The target is the arginine repressor of Chlorobaculum parvum. The site is a largely helical surface with adjoining loops, where hydrophobic side chains lie among charged ones.

Target sequence: MNKALRQKKIRELVENNDVSGQQELLGMLEKEGFSVAQPTLSRDFAEMGIVRNRTADGGYRLSVPEEPQEDILRGLVGMEVLSITANETSIIINTLPGRAHGVGSFLDRINSPEILGTIAGDDTVLVIPATIRKISSVKSYIQKILSQP

The binder is a nanobody, starting from this sequence: QVQLQESGGGLVQPGSSLRLSCAASGFTFKDDVMHWVRQAPGKGPEWVSIITQKGNVTNYATSVKGRFSISRDNPSKTLYLQMNSLRPEDSAVYYCARLDYPGGGGYRRGRDKVYRGQGTQVTVSS

Co-folded model of the target and the binder:
Amino acid sequence: MNKALRQKKIRELVENNDVSGQQELLGMLEKEGFSVAQPTLSRDFAEMGIVRNRTADGGYRLSVPEEPQEDILRGLVGMEVLSITANETSIIINTLPGRAHGVGSFLDRINSPEILGTIAGDDTVLVIPATIRKISSVKSYIQKILSQP
Amino acid sequence: QVQLQESGGGLVQPGSSLRLSCAASGFTFKDDVMHWVRQAPGKGPEWVSIITQKGNVTNYATSVKGRFSISRDNPSKTLYLQMNSLRPEDSAVYYCARLDYPGGGGYRRGRDKVYRGQGTQVTVSS
């Protein structure tokens, strides 16, 4: 209850105000009746995905990313993928320029036991299956996650 | 705060054209791939179009290819969708979207995020 209420207030304050950093936010929370220690706020930022972005005038502003529906997220990630191919041991994903790291990280965050890990370059992700015996099923699984035919 | 604000929607007849705009702020617009997504009432979201950071690569859903054109103006931080030969099935709320992969620094800071605005309603009525 208190964590959920605190994080709801943090979101409200960041979305409705020009908040430039944690110290400013702490002051605003105190005015709203929340006694929050700095380490607690830092953990809240990590859990909520709060970032500090440059503004048009060269300053900074905190923001909370909108939570996507899973199907739209997978669809958008999939649209950055150009192809998925495999040989006997490995799966290659080609992506738009500069997007391979994100696609690779997306796959890693699914935390499938079928994927040992990924290595990403600029436009290529190397996917290492947990076992080469299942390479066809792992490729199909990745195609499904990324909404590929 | 990342902000995306769509505009340019309206009520039009079939065969008409509309140009949607998306004003972006709170991030480095020129460094991001941008998408258009639409959602009709009672349906899931449908991907419409994608444009790369420099605007040199674009792609479209099969249902709109040849009729819609995505573009961007990086100095003004604006994304566009030119919609020609509109059909009743194009009726939807249209959103511009930014997919942000969380930065690493060796430690993950959350999940992948999709940013979009309130959307702009396009209604094509026969």
């Amino acid at each position: 209850m208190n964590k959920a209420l605190r994080q709801k207030k943090i979101r409200e304050l960041v979305e409705n105000n020009d908040v430039s950093g944690q110290q400013e936010l702490l002051g605003m929370l105190e005015k709203e009746g929340f006694s929050v220690a700095q380490p607690t706020l830092s953990r809240d930022f990590a859990e909520m995905g709060i970032v500090r972005n440059r503004t048009a005038d060269g300053g900074y502003r905190l923001s909370v990313p909108e939570e996507p529906q899973e199907d739209i997220l997978r669809g958008l990630v999939g649209m950055e993928v150009l192809s998925i191919t495999a040989n006997e041991t490995s799966i290659i994903i080609n992506t738009l320029p500069g997007r391979a790291h994100g696609v690779g990280s997306f796959l890693d965050r699914i935390n499938s036991p079928e994927i040992l890990g990924t290595i990403a370059g600029d436009d290529t992700v190397l996917v290492i299956p947990a076992t080469i015996r299942k390479i066809s099923s792992v490729k199909s699984y990745i195609q499904k996650i990324l909404s590929q035919p | 705060q990342v902000q995306l604000q769509e505009s340019g929607g309206g009520l039009v007849q079939p065969g008409s054209s509309l140009r949607l705009s998306c004003a972006a702020s709170g991030f480095t617009f020129k460094d991001d791939v941008m998408h258009w997504v639409r959602q009709a009432p009672g349906k899931g979201p449908e991907w419409v179009s994608i444009i790369t950071q420099k605007g040199n690569v674009t792609n479209y859903a099969t249902s709109v290819k040849g009729r819609f054109s995505i573009s961007r103006d990086n100095p003004s931080k604006t994304l566009y969708l030119q919609m020609n030969s509109l059909r009743p099935e194009d009726s939807a709320v249209y959103y511009c979207a930014r997919l942000d992969y969380p930065g690493g620094g060796g430690y993950r800071r959350g999940r992948d995020k999709v940013y979009r605005g309130q959307g702009t309603q396009v209604t094509v009525s026969s």

Numbering runs sequentially along each chain and follows no antibody scheme. Every structure and outcome here comes from computational prediction, and none is measured. The starting design is our first running best.

## Candidate 1: positions 52 and 110

Is predicted binding lost with T52->S/G110->E?

Result: No, it improves slightly, and both substitutions carry forward. In CDR2, serine lacks threonine's methyl group and only grazes target L96, where threonine rested. In CDR3, glycine brushed target R109, while glutamate finds no lasting partner. These contacts do not explain the gain, and neither substitution can take sole credit.

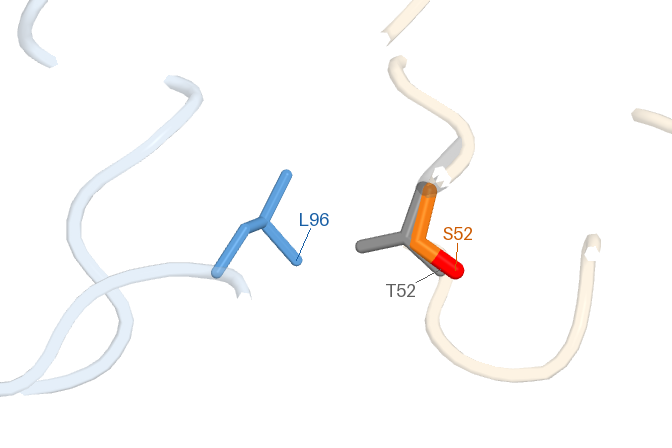
T52->S beside target L96, with the old binder overlaid on the new pose, the old side chain gray, the new one orange and target residues blue. In every panel, a dashed line is a polar contact in that particular model; some don't hold up in repeat predictions, and the text doesn't count them.

## Candidate 2: position 112

Is the D112->P variant predicted to bind better than, worse than or the same as the running best?

Result: Better, and it becomes the running best. This CDR3 aspartate touched target L73 and formed a salt bridge with target R109; proline instead lies against target F106. Nearby binder residues gain hydrogen bonds to target P68, S105 and D108. Proline restricts the backbone, so it may favor a loop shape that suits this surface.

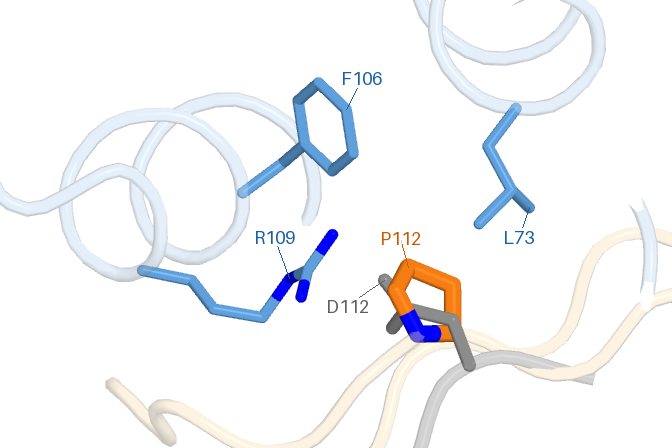
D112->P with target L73, F106 and R109.

## Candidate 3: position 111

Is R111->G predicted to harm binding?

Result: No, it is likely neutral, and the running best stands. The CDR3 arginine formed salt bridges with target E67 and E70 but sat near the like charge of target R109. Glycine merely brushes that residue, and the binder repositions. Lost attraction and relieved repulsion may offset each other.

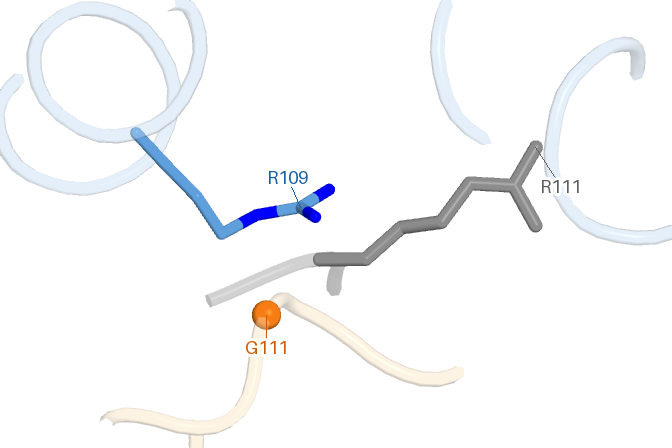
R111->G near target R109, with the old binder overlaid on the new pose.

## Candidate 4: position 33

Is the nanobody expected to bind better with V33->Y?

Result: No, slightly worse, so valine stays. In CDR1, tyrosine keeps valine's contacts with target L96 and R99 and adds a hydrogen bond to the backbone of target P97. However, binder Q53 loses its own bond there, and binder I50 leaves target M79. The ring may crowd its neighbors.

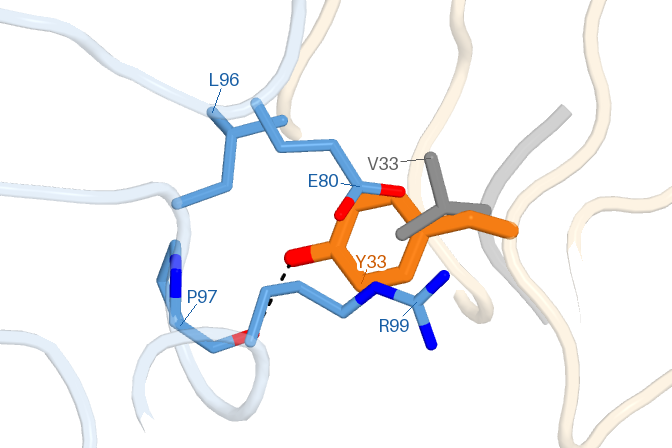
V33->Y with target E80, L96, P97 and R99.

## Candidate 5: position 107

Is the Y107->S variant predicted to bind worse than the running best?

Result: No, it is equivalent, and is not kept. Neither side chain holds on to the target from this CDR3 position, which probably explains why removing a whole ring matters so little.

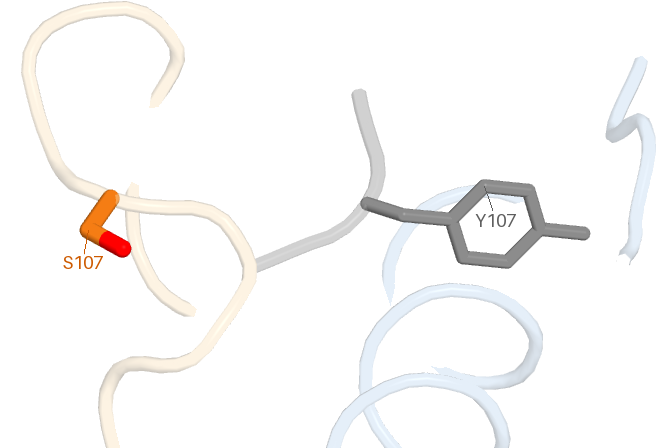
Y107->S, with the old binder overlaid on the new pose and no target residue near enough to draw.

## Candidate 6: positions 33 and 99

Is predicted binding lost with V33->S/L99->V?

Result: Yes, it declines, and the pair is dropped. Serine in CDR1 trades packing against target L96 and R99 for hydrogen bonds to target E80 and R99. In CDR3, the shorter valine still reaches target L76 but no longer V77. Reduced hydrophobic contact is a plausible cause, though we cannot separate the two substitutions.

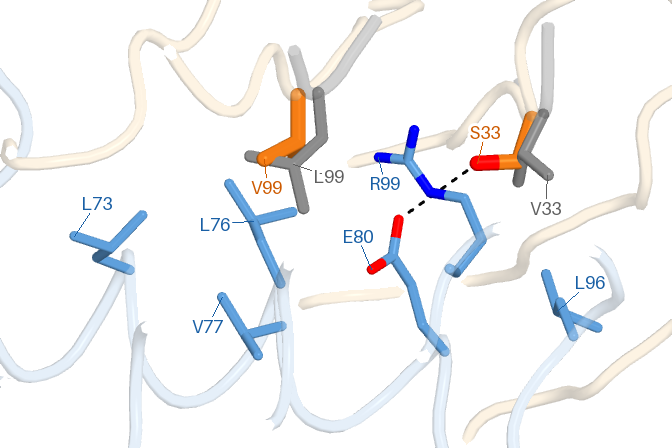
V33->S/L99->V with target L76, V77, E80, L96 and R99.

## Candidate 7: position 112

How does the P112->L variant compare with the running best in predicted binding?

Result: Slightly worse, so proline remains. Leucine keeps the contact with target F106 and also reaches target L73. Since the extra nonpolar contact brings no benefit, proline's value may lie partly in how it shapes CDR3.

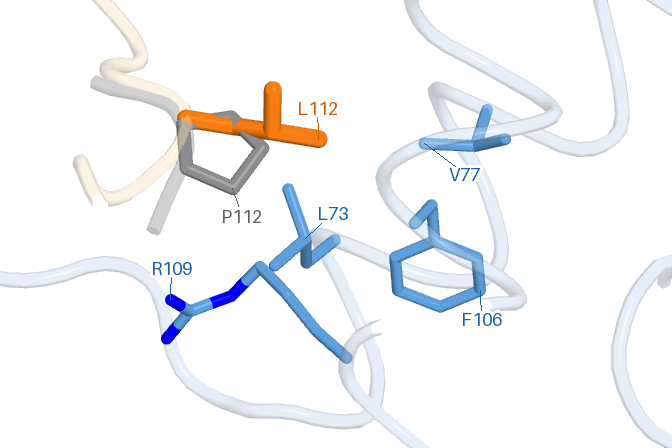
P112->L with target L73, V77, F106 and R109.

## Candidate 8: position 108

Is R108->Y expected to be harmful to binding?

Result: No, it is likely beneficial, and joins the running best. Arginine at this CDR3 position offered only a backbone hydrogen bond to target S105. Tyrosine keeps it, settles against target S105 and D108, and adds hydrogen bonds to both. A flat ring with a polar tip seems to suit this polar stretch of helix.

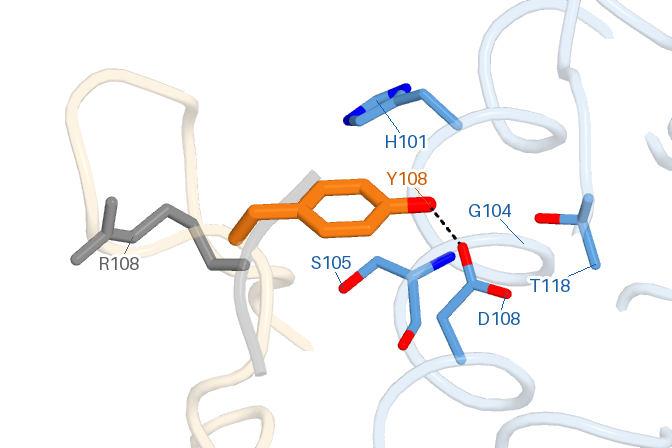
R108->Y with target H101, G104, S105, D108 and T118.

## Candidate 9: position 33

Does V33->F give better predicted binding?

Result: No, far worse, and valine stays. Valine now touches target E80, L96 and R99, whereas phenylanine misses E80. The binder moves, its H35 loses a hydrogen bond to target E80, and its P45 and I50 leave target I72 and M79. Both aromatics thus seem too bulky here, with tyrosine's hydrogen bond perhaps softening the cost.

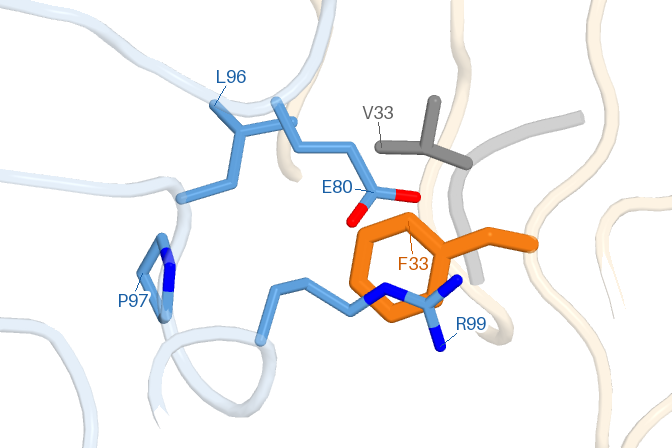
V33->F with target E80, L96, P97 and R99.

## Candidate 10: position 32

Is modelled binding worse for the D32->S variant than for the running best?

Result: No, it is equivalent, and aspartate is retained. This CDR1 residue only skimmed target R99, so serine, with no stable partner, gives up little. Binder Y108 loses some contacts with target S105 and D108 at no evident cost, a warning against trusting any single modelled bond.

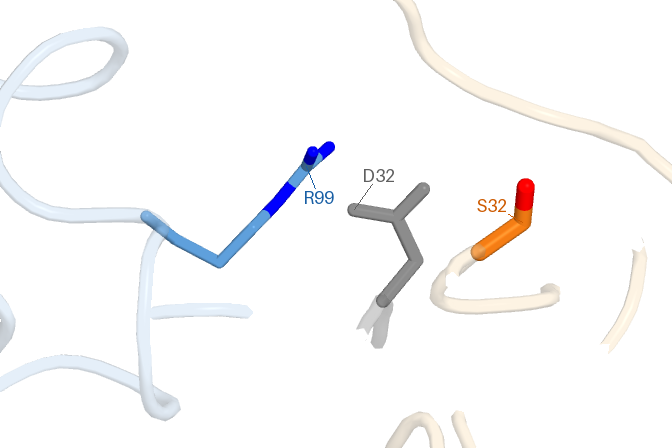
D32->S near target R99.

## Candidate 11: positions 32 and 33

Is predicted binding lost with D32->Y/V33->T?

Result: No, it is preserved, and the running best is unchanged. The tyrosine makes no lasting contact. Threonine gives up target L96 but stays against target R99 and hydrogen-bonds to it and to E80. Its valine-like shape may be why it fits, although it is tested only in this pair.

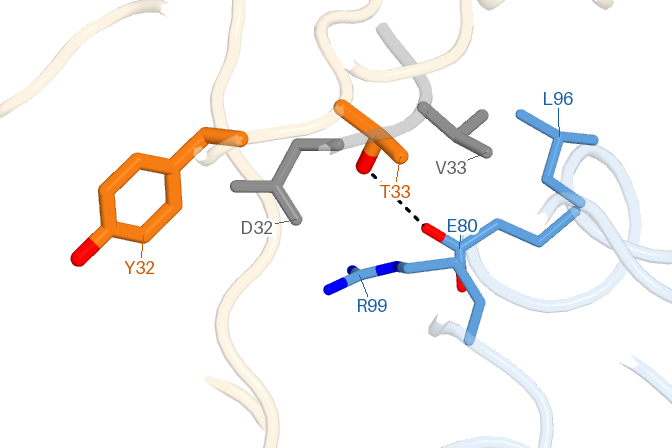
D32->Y/V33->T with target E80, L96 and R99.

## Candidate 12: position 108

Is predicted binding better, worse or the same with Y108->Q?

Result: Slightly worse, so tyrosine stays. Glutamine retains only the backbone hydrogen bond to target S105, much as arginine did. A flexible polar chain apparently cannot replace the ring's broad contact with target S105 and D108.

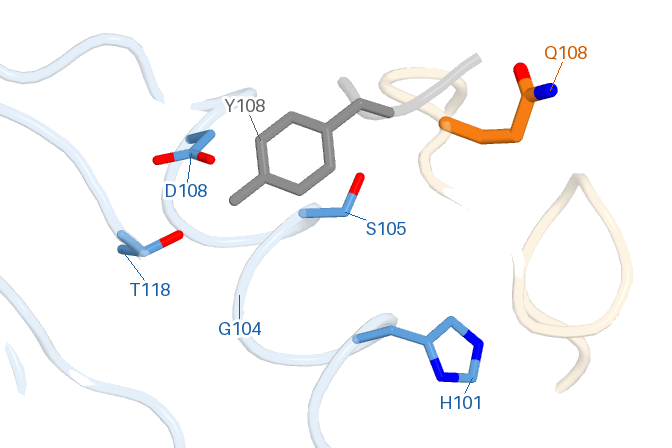
Y108->Q with target H101, G104, S105, D108 and T118.

## Candidate 13: position 99

Is L99->N predicted to be harmful to binding?

Result: Yes, very harmful, and leucine is kept. Asparagine preserves the backbone hydrogen bond to target R99 and adds a bond to target E80, but abandons target L76 and V77. Binder Y108 also loses contacts. A polar amide probably makes a poor cover for this hydrophobic patch, and the earlier pair containing valine likewise lost target V77.

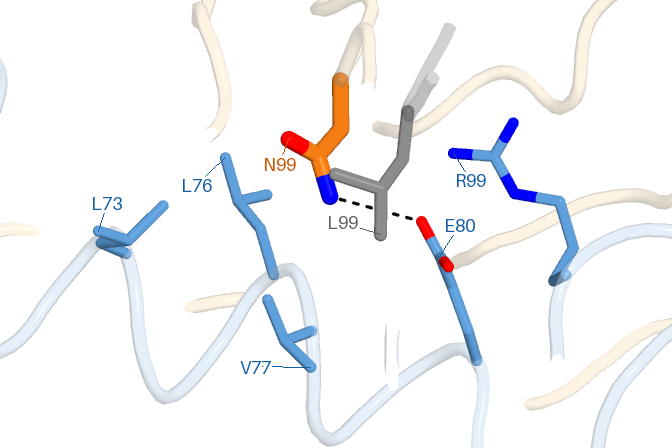
L99->N with target L73, L76, V77, E80 and R99.

## Candidate 14: position 52

Is the nanobody predicted to bind better with S52->N?

Result: No, about the same, and serine remains. Both residues make only glancing contact with target L96, whose nonpolar side chain offers no hydrogen-bonding partner to either.

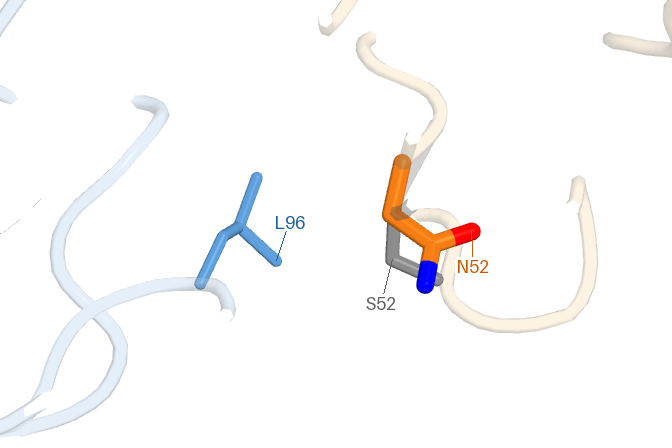
S52->N beside target L96.

## Candidate 15: position 114

Is the V114->W variant expected to bind worse than the running best?

Result: No, it is equivalent, and is not adopted. Late in CDR3, tryptophan keeps valine's contacts with target P68 and L76 and adds target I72, while binder Y108 loses its hold on target S105. There seems to be room for bulk here, but the gain and loss may cancel.

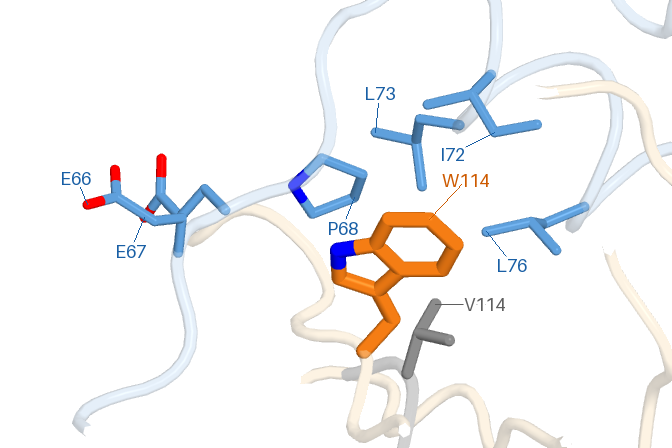
V114->W with target P68, I72, L73 and L76.

## Candidate 16: position 53

Is predicted binding lost with Q53->I?

Result: No, it is preserved, and glutamine stays. The CDR2 glutamine hydrogen-bonds to the backbone of target P97. Isoleucine's side chain cannot do so and finds no other partner, which suggests that the bond contributes little.

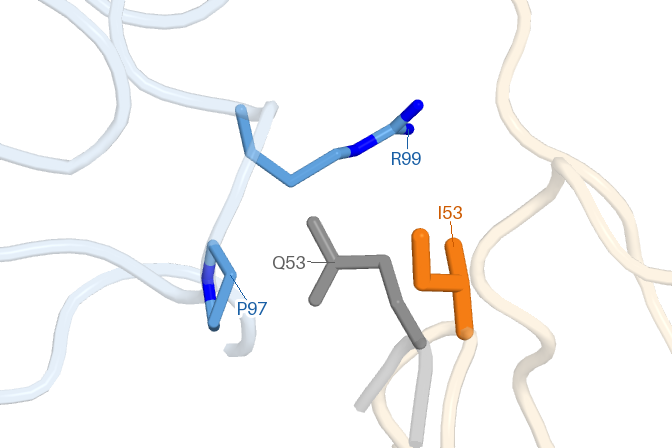
Q53->I near target P97 and R99.

## Candidate 17: position 53

Is the Q53->D variant better than, worse than or the same as the running best in computed binding?

Result: The same, so it is set aside. Aspartate also gives up the bond to target P97, and forms no salt bridge with nearby target R99. Placing an opposite charge in the neighborhood does not ensure a pairing.

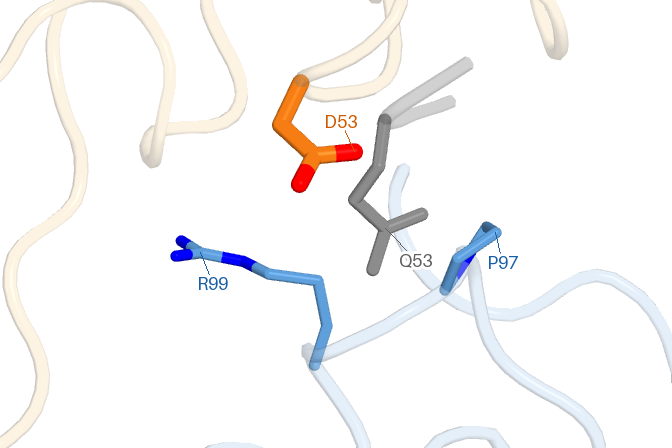
Q53->D near target P97 and R99.

## Candidate 18: positions 108 and 110

Is Y108->R/E110->G expected to harm binding?

Result: Yes, it is likely harmful, and the running best holds. Both substitutions restore starting residues in CDR3. Arginine touches target D108 but loses tyrosine's hydrogen bonds and its contact with target S105, while position 110 just grazes target R109 either way. Losing tyrosine is the likelier cause, given its earlier benefit alone, though glycine may contribute.

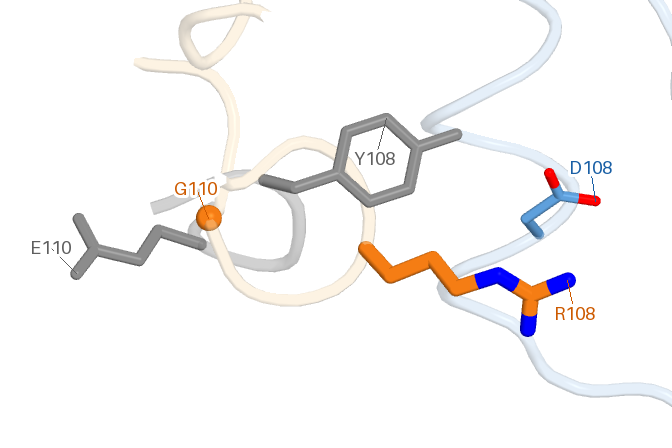
Y108->R/E110->G near target D108, with the old binder overlaid on the new pose.

## What this target wants

The best design overall is candidate 8, carrying T52->S/R108->Y/G110->E/D112->P. Its predicted binding is far better than that of the start, with moderate confidence in the modelled interface.

Final sequence: QVQLQESGGGLVQPGSSLRLSCAASGFTFKDDVMHWVRQAPGKGPEWVSIISQKGNVTNYATSVKGRFSISRDNPSKTLYLQMNSLRPEDSAVYYCARLDYPGGGGYYRERPKVYRGQGTQVTVSS

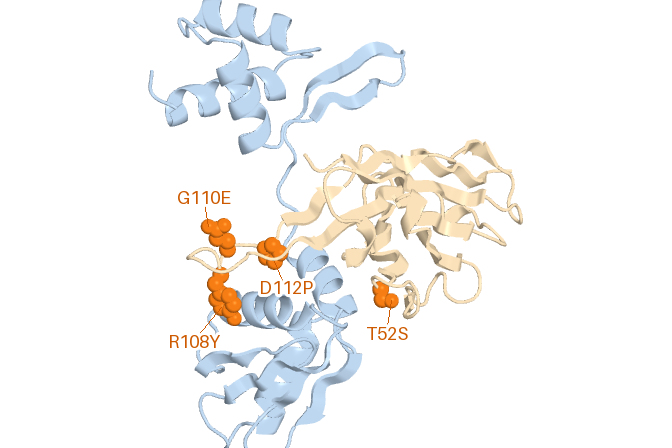
The whole final complex, with the target pale blue, the binder pale orange and side chains that differ from the start as orange spheres.

The predictions favor a binder that covers the target's hydrophobic helix face closely. That means leucine at binder position 99, against target L76 and V77, and a compact branched residue such as valine at 33, beside target E80, L96 and R99. Binder H35, W47, I50 and Y101 surround this core, though none is tested by substitution. Further along CDR3, the predictions favor proline at 112, against target L73 and F106, and tyrosine at 108, along target S105 and D108.

Binder positions 32, 52, 53, 107, 111 and 114 tolerate the substitutions tried, even where these remove hydrogen bonds or salt bridges. The predictions argue against an aromatic ring at 33, a flexible polar chain at 108, a return to aspartate at 112, and trading hydrophobic contact at 99 for a hydrogen bond.